# Tuning a nanobody against a gamma-butyrobetaine hydroxylase-like domain

A tryptophan stood out as the only aromatic residue at this site, in company with alanines, a proline and several polar and acidic side chains. The target was a bacterial gamma-butyrobetaine hydroxylase-like N-terminal domain-containing protein, and the binder was a 112-residue nanobody.

Target sequence: MSFWDRIKPTERPLSATEAETSADGLHLRLLWEDGLKTDTSAQHLRQQCPCAGCVDEWTNKRTLDASQVPASLRITQVQPVGNYALSFVFSDGHSTGIYPWKLLRELTQPRG

Starting nanobody: EVQLVESGGGLVQAGGSLRLSCVASGITVSEANVAWYRQPPGNERDWVATIGPHIIMRADSVKGRFTVSRDNAKNTLYLQMNSLEPEDTATYYCWDEGNNIWGQGTLVTVSS

Backbone model:
Amino acid sequence: MSFWDRIKPTERPLSATEAETSADGLHLRLLWEDGLKTDTSAQHLRQQCPCAGCVDEWTNKRTLDASQVPASLRITQVQPVGNYALSFVFSDGHSTGIYPWKLLRELTQPRG
Amino acid sequence: EVQLVESGGGLVQAGGSLRLSCVASGITVSEANVAWYRQPPGNERDWVATIGPHIIMRADSVKGRFTVSRDNAKNTLYLQMNSLEPEDTATYYCWDEGNNIWGQGTLVTVSS
Repeated sequence: MSFWDRIKPTERPLSATEAETSADGLHLRLLWEDGLKTDTSAQHLRQQCPCAGCVDEWTNKRTLDASQVPASLRITQVQPVGNYALSFVFSDGHSTGIYPWKLLRELTQPRG
Repeated sequence: EVQLVESGGGLVQAGGSLRLSCVASGITVSEANVAWYRQPPGNERDWVATIGPHIIMRADSVKGRFTVSRDNAKNTLYLQMNSLEPEDTATYYCWDEGNNIWGQGTLVTVSS
């Protein structure tokens, strides 16, 4: 375990400084303020949408059947939500999810 | 009164470059979300990119060939377009999200 691992800050979510949808709209790519580059699919983002229509606010169980989200689902627009989140317009018309930076960081994978 | 005036469009050969300008008045571009859209002939307006105070967001249909930037002293948004292809032919519009104000557009024609 390196010295840096022992002194890393906790509890301060990083934000992205650049967001890009792939040419076919199937992927979201983010450049984070620490230099990390991440990628996730539109399908994964949609399956993990945190809005009240996709997560039961009473039980905290996901109401969206993940198998019903096609792999061909596209992101058509990326929108800022204050300084704390992004939202997306998907090709199925869904646009109600607000994805805070911490959630986006957890859902996306490094891409080099 | 908010106004956006685009300029810099024209006829260019495939592989060429153009820089579009969007001069704003009535808003401060460094504090706003201001976007470029394009409308190919006979088609709907497509989102190209948005520059906000803290994040740049873009559709990768342009695959890094287009760079959005701003000059705060001139209150101007730019779209630098490189390696132009015939499918980039469109009227390009500037849009101020906060006031829902569009410019009149500037036509870009890319010939093969």

All structures and changes in binding were computed, not measured. Numbering runs sequentially along each chain rather than by an antibody scheme. Every mutation was in the binder, and each mutant was built on and compared with the best design so far, called the reference.

## CDR2 along the target's strand

At the start, the binder's CDR2 paired backbone to backbone with the target strand from Thr17 to Thr21. Binder Tyr37 and Trp47 met another target strand around Gln77 and Val78.

Introduced together, Ile55Met and Met57Phe gave a predicted affinity that was severely compromised. Ile55 had rested against target Ala16, Thr17, Glu18 and Trp101, and Met57 against target Ala19, Val78 and Pro80. The mutant could not be placed reliably. A flexible chain at 55 or a bulky ring at 57 may have spoiled the fit, but their effects could not be separated.

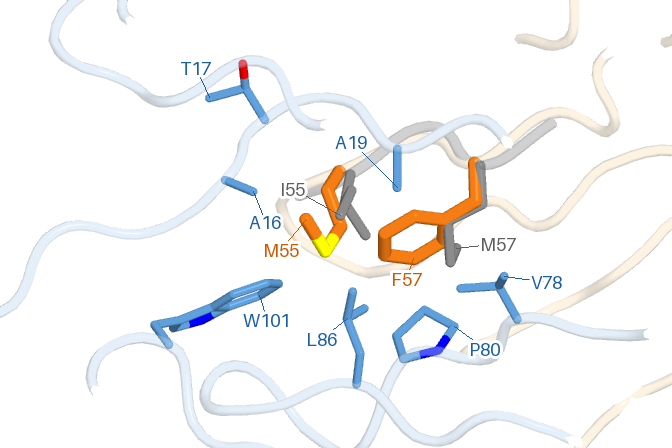
Ile55Met and Met57Phe near target Ala19, Pro80 and Trp101, with old side chains gray, new ones orange and target residues blue. The close-ups each come from a single predicted structure, whose polar contacts are dashed; a bond that most other predictions lack is treated as absent in the text.

When it came to Ala59Asp, modelled binding got much worse. Alanine had only grazed target Thr21, yet with aspartate no dependable complex emerged. So slight a contact did not explain the loss.

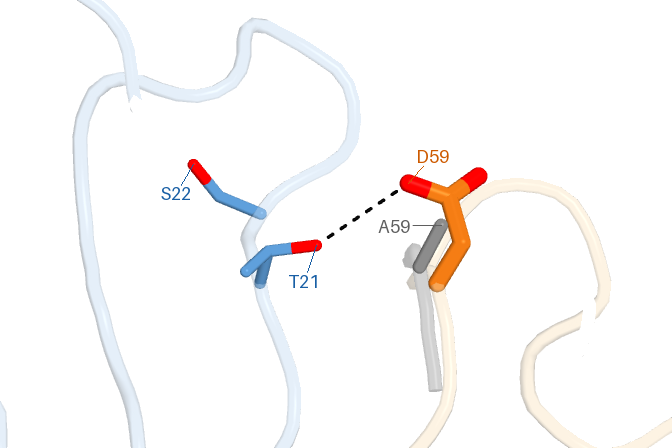
Ala59Asp beside target Thr21 and Ser22.

For Ile56His, the computed verdict was a badly impaired binder. Ile56 had hydrogen-bonded through its backbone to target Thr17 and Ala19, and the mutant's position was uncertain. Beta-branched residues favor extended strands, so isoleucine may have helped hold the backbone in shape for pairing.

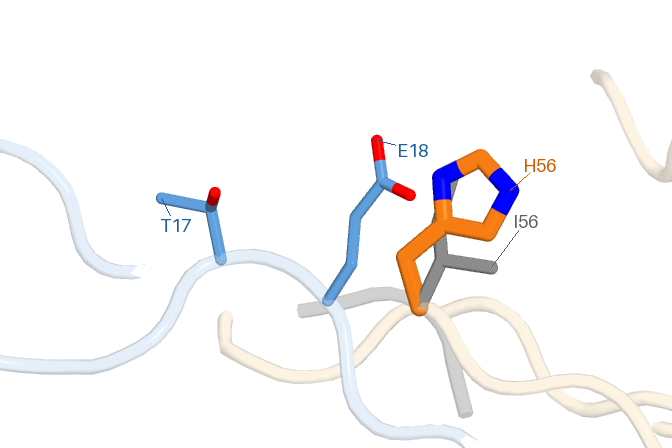
Ile56His laid onto the reference pose, beside target Thr17 and Glu18.

Ile55Lys was predicted to be a far poorer binder than the reference. No clear binding mode replaced the isoleucine's packing against target Ala16 through Glu18 and Trp101. Even with Glu18 nearby, partly burying a charge was probably costly.

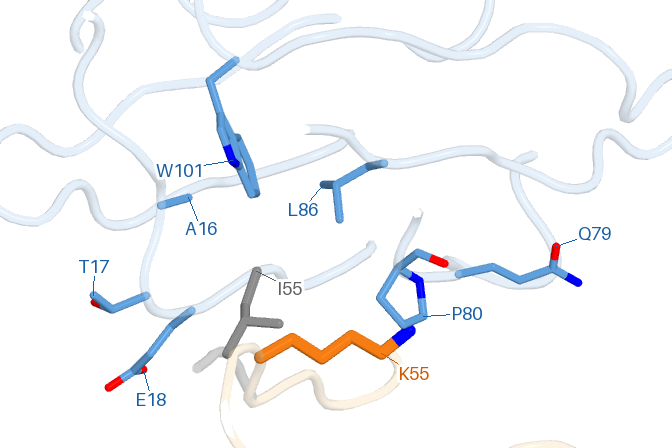
Ile55Lys laid onto the reference pose, among target Ala16, Glu18, Pro80 and Trp101.

The mutant carrying Ile55Pro and Arg58Lys fell far short of the reference in predicted binding. Besides the packing at 55, it put at risk Arg58's salt bridges to target Glu18 and Glu20 and its backbone bonds to target Ala19 and Thr21. No convincing complex formed. Proline suits strands poorly and lysine lacks arginine's broad hydrogen-bonding head, so either could have been responsible.

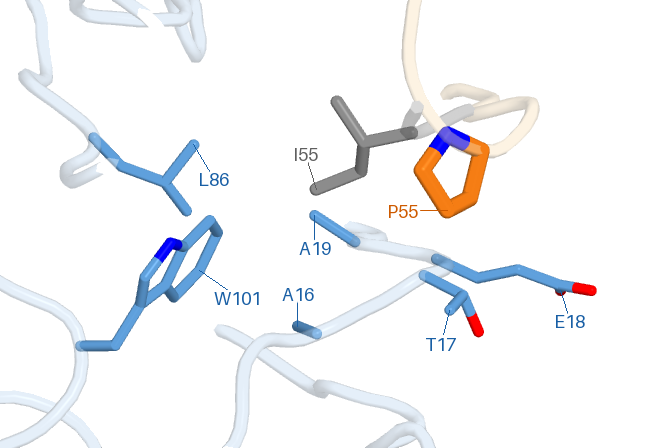
Ile55Pro laid onto the reference pose, near target Ala16, Thr17 and Trp101.

Modelling Arg58Leu suggested much poorer binding. Leucine had no charge to offer target Glu18 and Glu20, and the binder found no trustworthy placement. This pointed to a role for the arginine side chain beyond the backbone pairing.

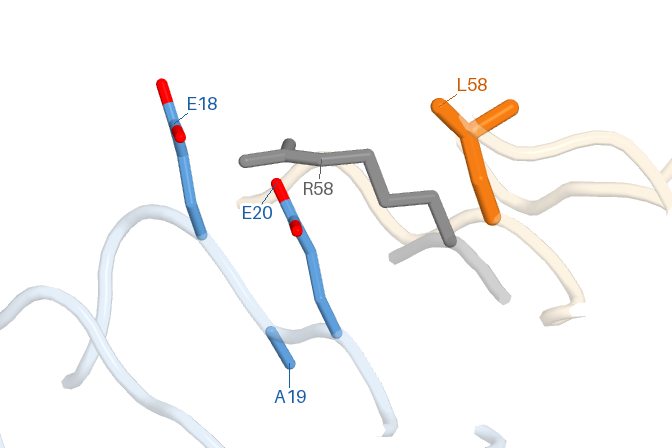
Arg58Leu opposite target Glu18, Ala19 and Glu20.

Introducing Ile55Leu left the expected affinity heavily compromised. Where isoleucine had fitted against target Ala16 through Glu18 and Trp101, its isomer gave no reliable complex. Hydrophobicity alone was apparently insufficient, and the position of the branch seemed to matter.

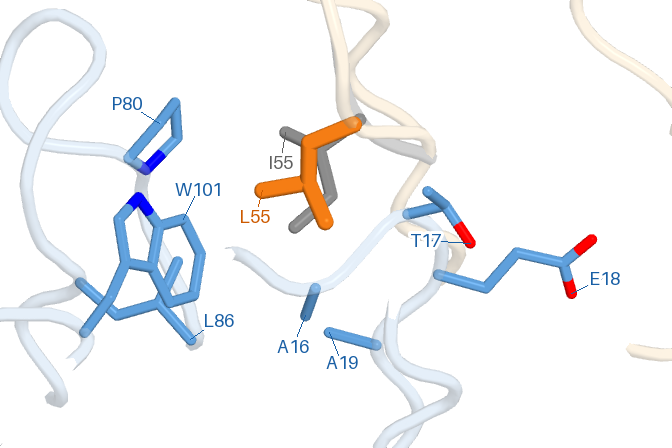
Ile55Leu among target Ala16, Thr17, Leu86 and Trp101.

## Around target Pro80 and Asn83

With Met57Thr, predicted binding got better. Threonine kept methionine's contacts with target Ala19, Val78 and Pro80 and added a hydrogen bond to the Val78 backbone. Binder Thr50 and Ile55 also came to rest on Pro80, suggesting that the shorter side chain let the surfaces settle closer. This mutant became the reference.

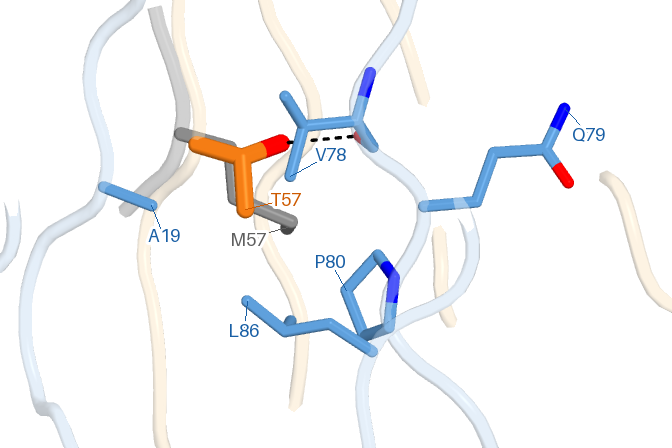
Met57Thr among target Ala19, Val78 and Pro80.

The computed verdict on His54Lys was an improved binder, and the mutation was carried forward. Histidine had leaned on target Asn83, whereas lysine only brushed target Ala16 and Thr17. Elsewhere, binder Glu97 gained contact with target Gln79. Lysine made no salt bridge, and its own contacts did not account for the gain.

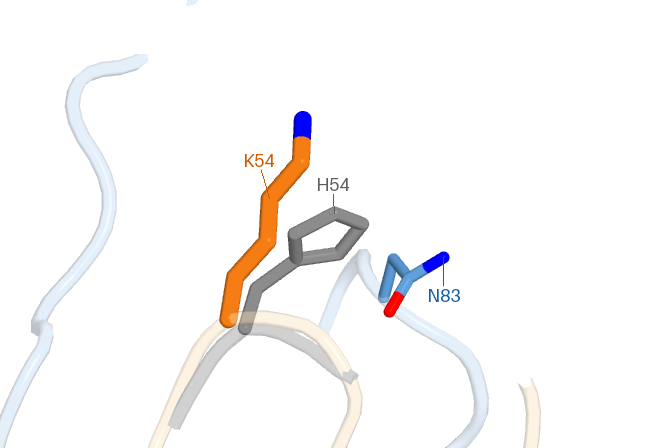
His54Lys with target Asn83.

Thr50Asn with Glu97Leu was expected to bind far more poorly than the reference. Asn50 still touched target Pro80 but lacked threonine's hydrogen bond to target Gln79, which Leu97 scarcely reached. Binder Arg58 also lost its packing on target Glu20 and its backbone bond to target Thr21. Binder Lys63 met Glu20 but came near the like charge of target Arg29. A looser hold on Gln79 may have shifted the interface, though neither mutation was tested alone.

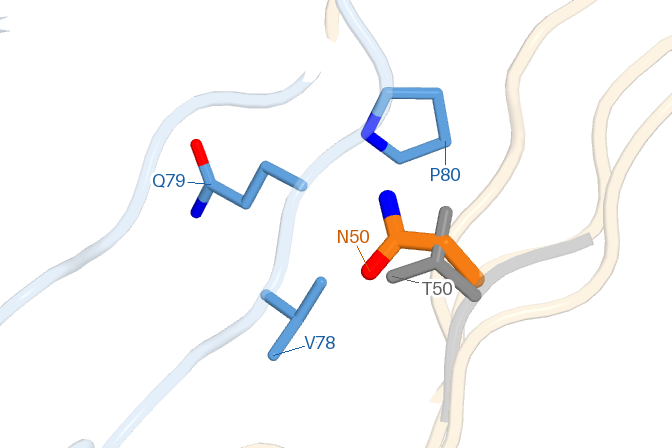
Thr50Asn beside target Val78, Gln79 and Pro80.

The binder carrying Thr57Leu underperformed the reference in modelled binding. Leucine retained the packing against target Ala19, Val78 and Pro80 but could not hydrogen-bond to the Val78 backbone, and binder Glu97 lost contact with target Gln79. Since methionine also lacked that bond, threonine's small size and hydroxyl looked like the useful features.

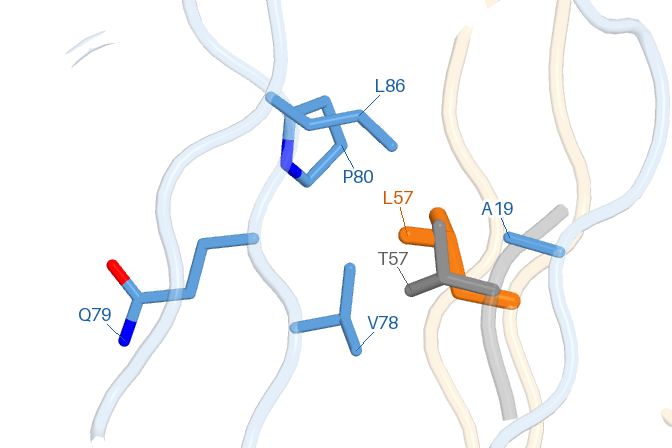
Thr57Leu among target Ala19, Val78 and Pro80.

## CDR1 and CDR2 across the site

Calculations on Ile56Leu with Arg58Trp suggested much poorer binding. The original residues had paired with the target backbone at Thr17, Ala19 and Thr21, and the mutant had no well-defined placement. Losing the salt bridges to target Glu18 and Glu20 was a plausible cause, although leucine at 56 may have contributed.

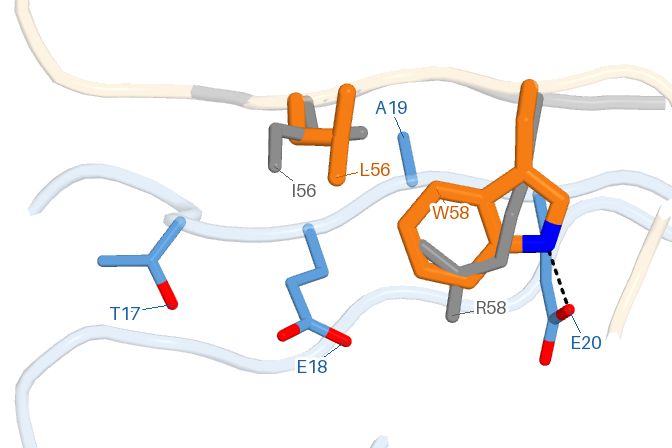
Ile56Leu and Arg58Trp along target Thr17 through Glu20.

Introduced as a pair, Asn33Leu and Pro53Ala sharply reduced the predicted affinity. Leu33 lay against target Pro80 and Gly82 but gave up asparagine's hydrogen bond to the Pro80 backbone. Ala53 made a backbone hydrogen bond to target Asn83, which proline had hardly touched. Other contacts appeared, including a salt bridge from binder Lys54 to target Glu33. However, binder Tyr37 lost its bond to target Gln77, and Arg58 its backbone bond to target Ala19. The new contacts seemingly could not repay these losses.

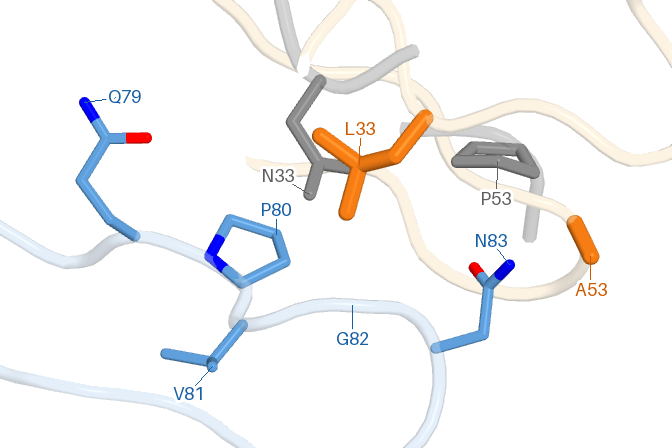
Asn33Leu and Pro53Ala near target Pro80, Gly82 and Asn83.

As for Val34Leu with Ala59Asp, computed binding got better, and both mutations entered the reference. Neither residue at 34 made steady target contact. Asp59 turned alanine's glancing contact with target Thr21 into a hydrogen bond. Binder Tyr37 gained packing on target Gln77 and a hydrogen bond to target Gln79, while Glu97 let go of Gln79.

Ala59Asp alone had done very badly in the starting design, so context evidently mattered. Leu34 may have adjusted the nanobody's core, or Lys54 and Thr57 may have made aspartate tolerable.

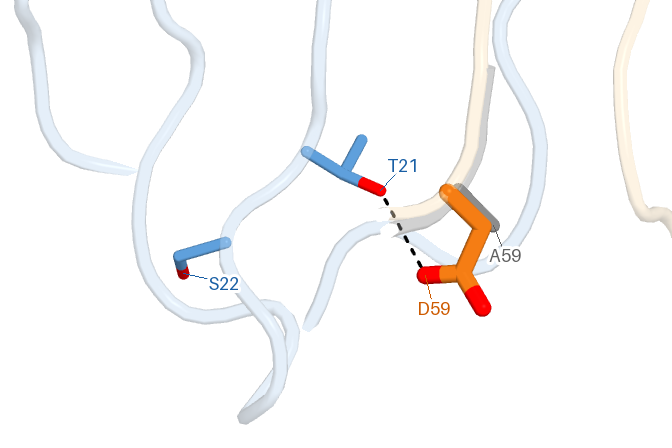
Ala59Asp next to target Thr21 and Ser22.

For Arg58Tyr, the predicted verdict was a severely impaired binder. The complex became uncertain, presumably because a neutral ring could not replace the salt bridges to target Glu18 and Glu20.

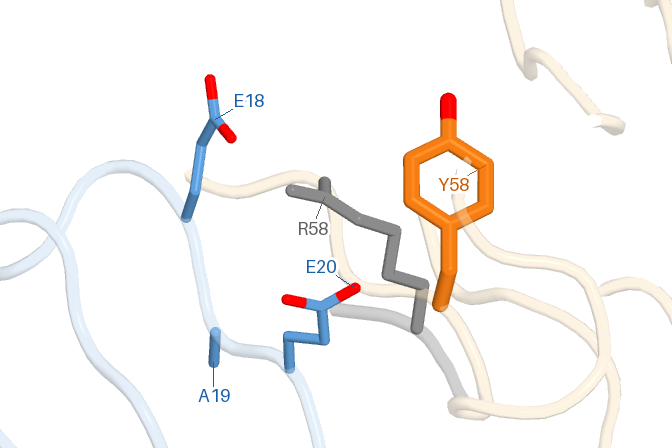
Arg58Tyr laid onto the reference pose, opposite target Glu18, Ala19 and Glu20.

Ala32Ser was predicted to be about on par with the reference. Neither side chain engaged the target steadily, so the added hydroxyl probably had little to act on. Alanine was retained.

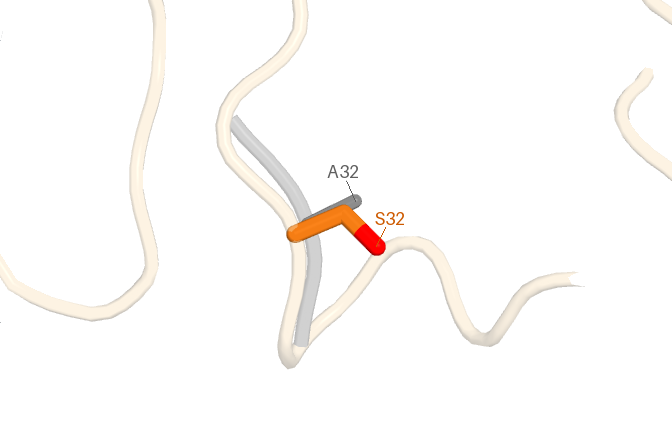
Ala32Ser, with no target residue close enough to be drawn.

The mutant carrying Thr50Val and Asp59His greatly underperformed the reference in computed binding. Valine, similar to threonine in shape, kept contact with target Pro80 but lost both the packing and the hydrogen bond at target Gln79. His59 rested on target Ala23 instead of bonding to target Thr21, which binder Trp47 now touched. Either missing hydrogen bond could have mattered.

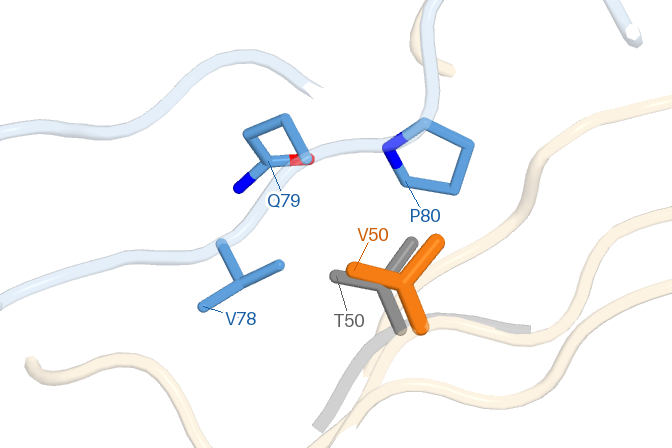
Thr50Val beside target Val78, Gln79 and Pro80.

Modelling Asn33Glu pointed to far poorer binding. Glutamate preserved the contact with target Pro80 and added a hydrogen bond to the backbone of target Gly82, but binder Tyr37 lost its bond to target Gln79. Tyr37 had also lost a bond in the Leu33 mutant, so larger residues here may have disturbed the neighboring framework contacts.

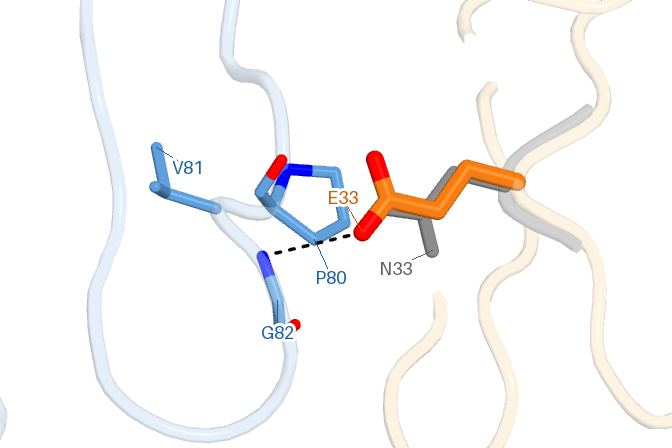
Asn33Glu near target Pro80, Val81 and Gly82.

Introduced into the binder, Arg58Ser gave a greatly weakened predicted affinity. Serine kept none of arginine's contacts along target Glu18 through Thr21, and the nanobody adopted a different pose. Arginine probably helped fix the alignment of the paired strands.

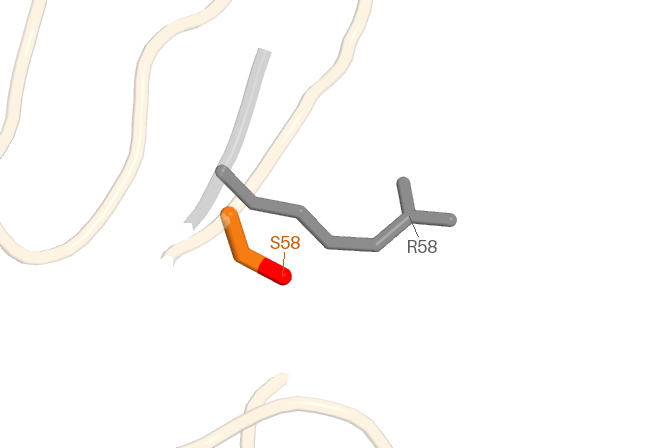
Arg58Ser with the reference binder laid onto the new pose and no target residue close enough to be drawn.

## The interface as a whole

The best design combined Val34Leu, His54Lys, Met57Thr and Ala59Asp. It was predicted to bind far better than the starting nanobody, with a confidently modelled interface.

Final sequence: EVQLVESGGGLVQAGGSLRLSCVASGITVSEANLAWYRQPPGNERDWVATIGPKIITRDDSVKGRFTVSRDNAKNTLYLQMNSLEPEDTATYYCWDEGNNIWGQGTLVTVSS

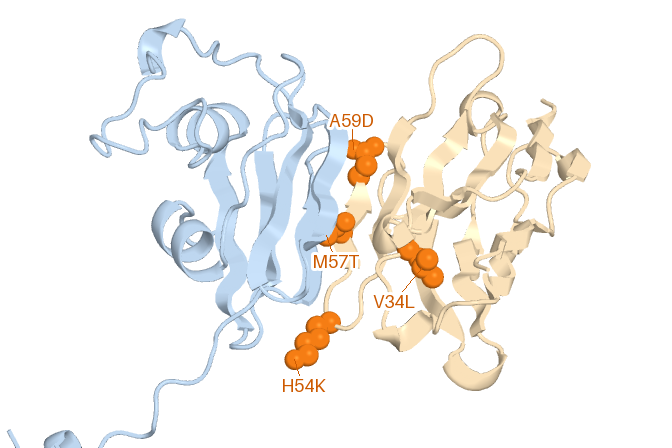
The final complex, with the target pale blue, the binder pale orange and the side chains changed from the start as orange spheres.

The predictions favored a CDR2 that paired with target Thr17 through Thr21, using the backbones of binder Ile56, Arg58 and Asp60. They preferred isoleucine at 55 against target Trp101, a strand-friendly isoleucine at 56, and arginine at 58 to bridge target Glu18 and Glu20. Every mutant that altered one of those three side chains fared far worse.

Along target Gln77 through Pro80, they favored residues able both to pack and to hydrogen-bond: threonines at binder 50 and 57 and tyrosine at 37, supported by Trp47 and a compact Asn33. Lysine was preferred to histidine at 54 for unclear reasons, and aspartate at 59 was favored only in the design that also held Leu34, Lys54 and Thr57.

The predictions argued against reshaping Ile55, replacing Arg58, removing the hydroxyls at 50 and 57, or adding contacts near target Gly82 and Asn83 at the expense of hydrogen bonds to the target's strands.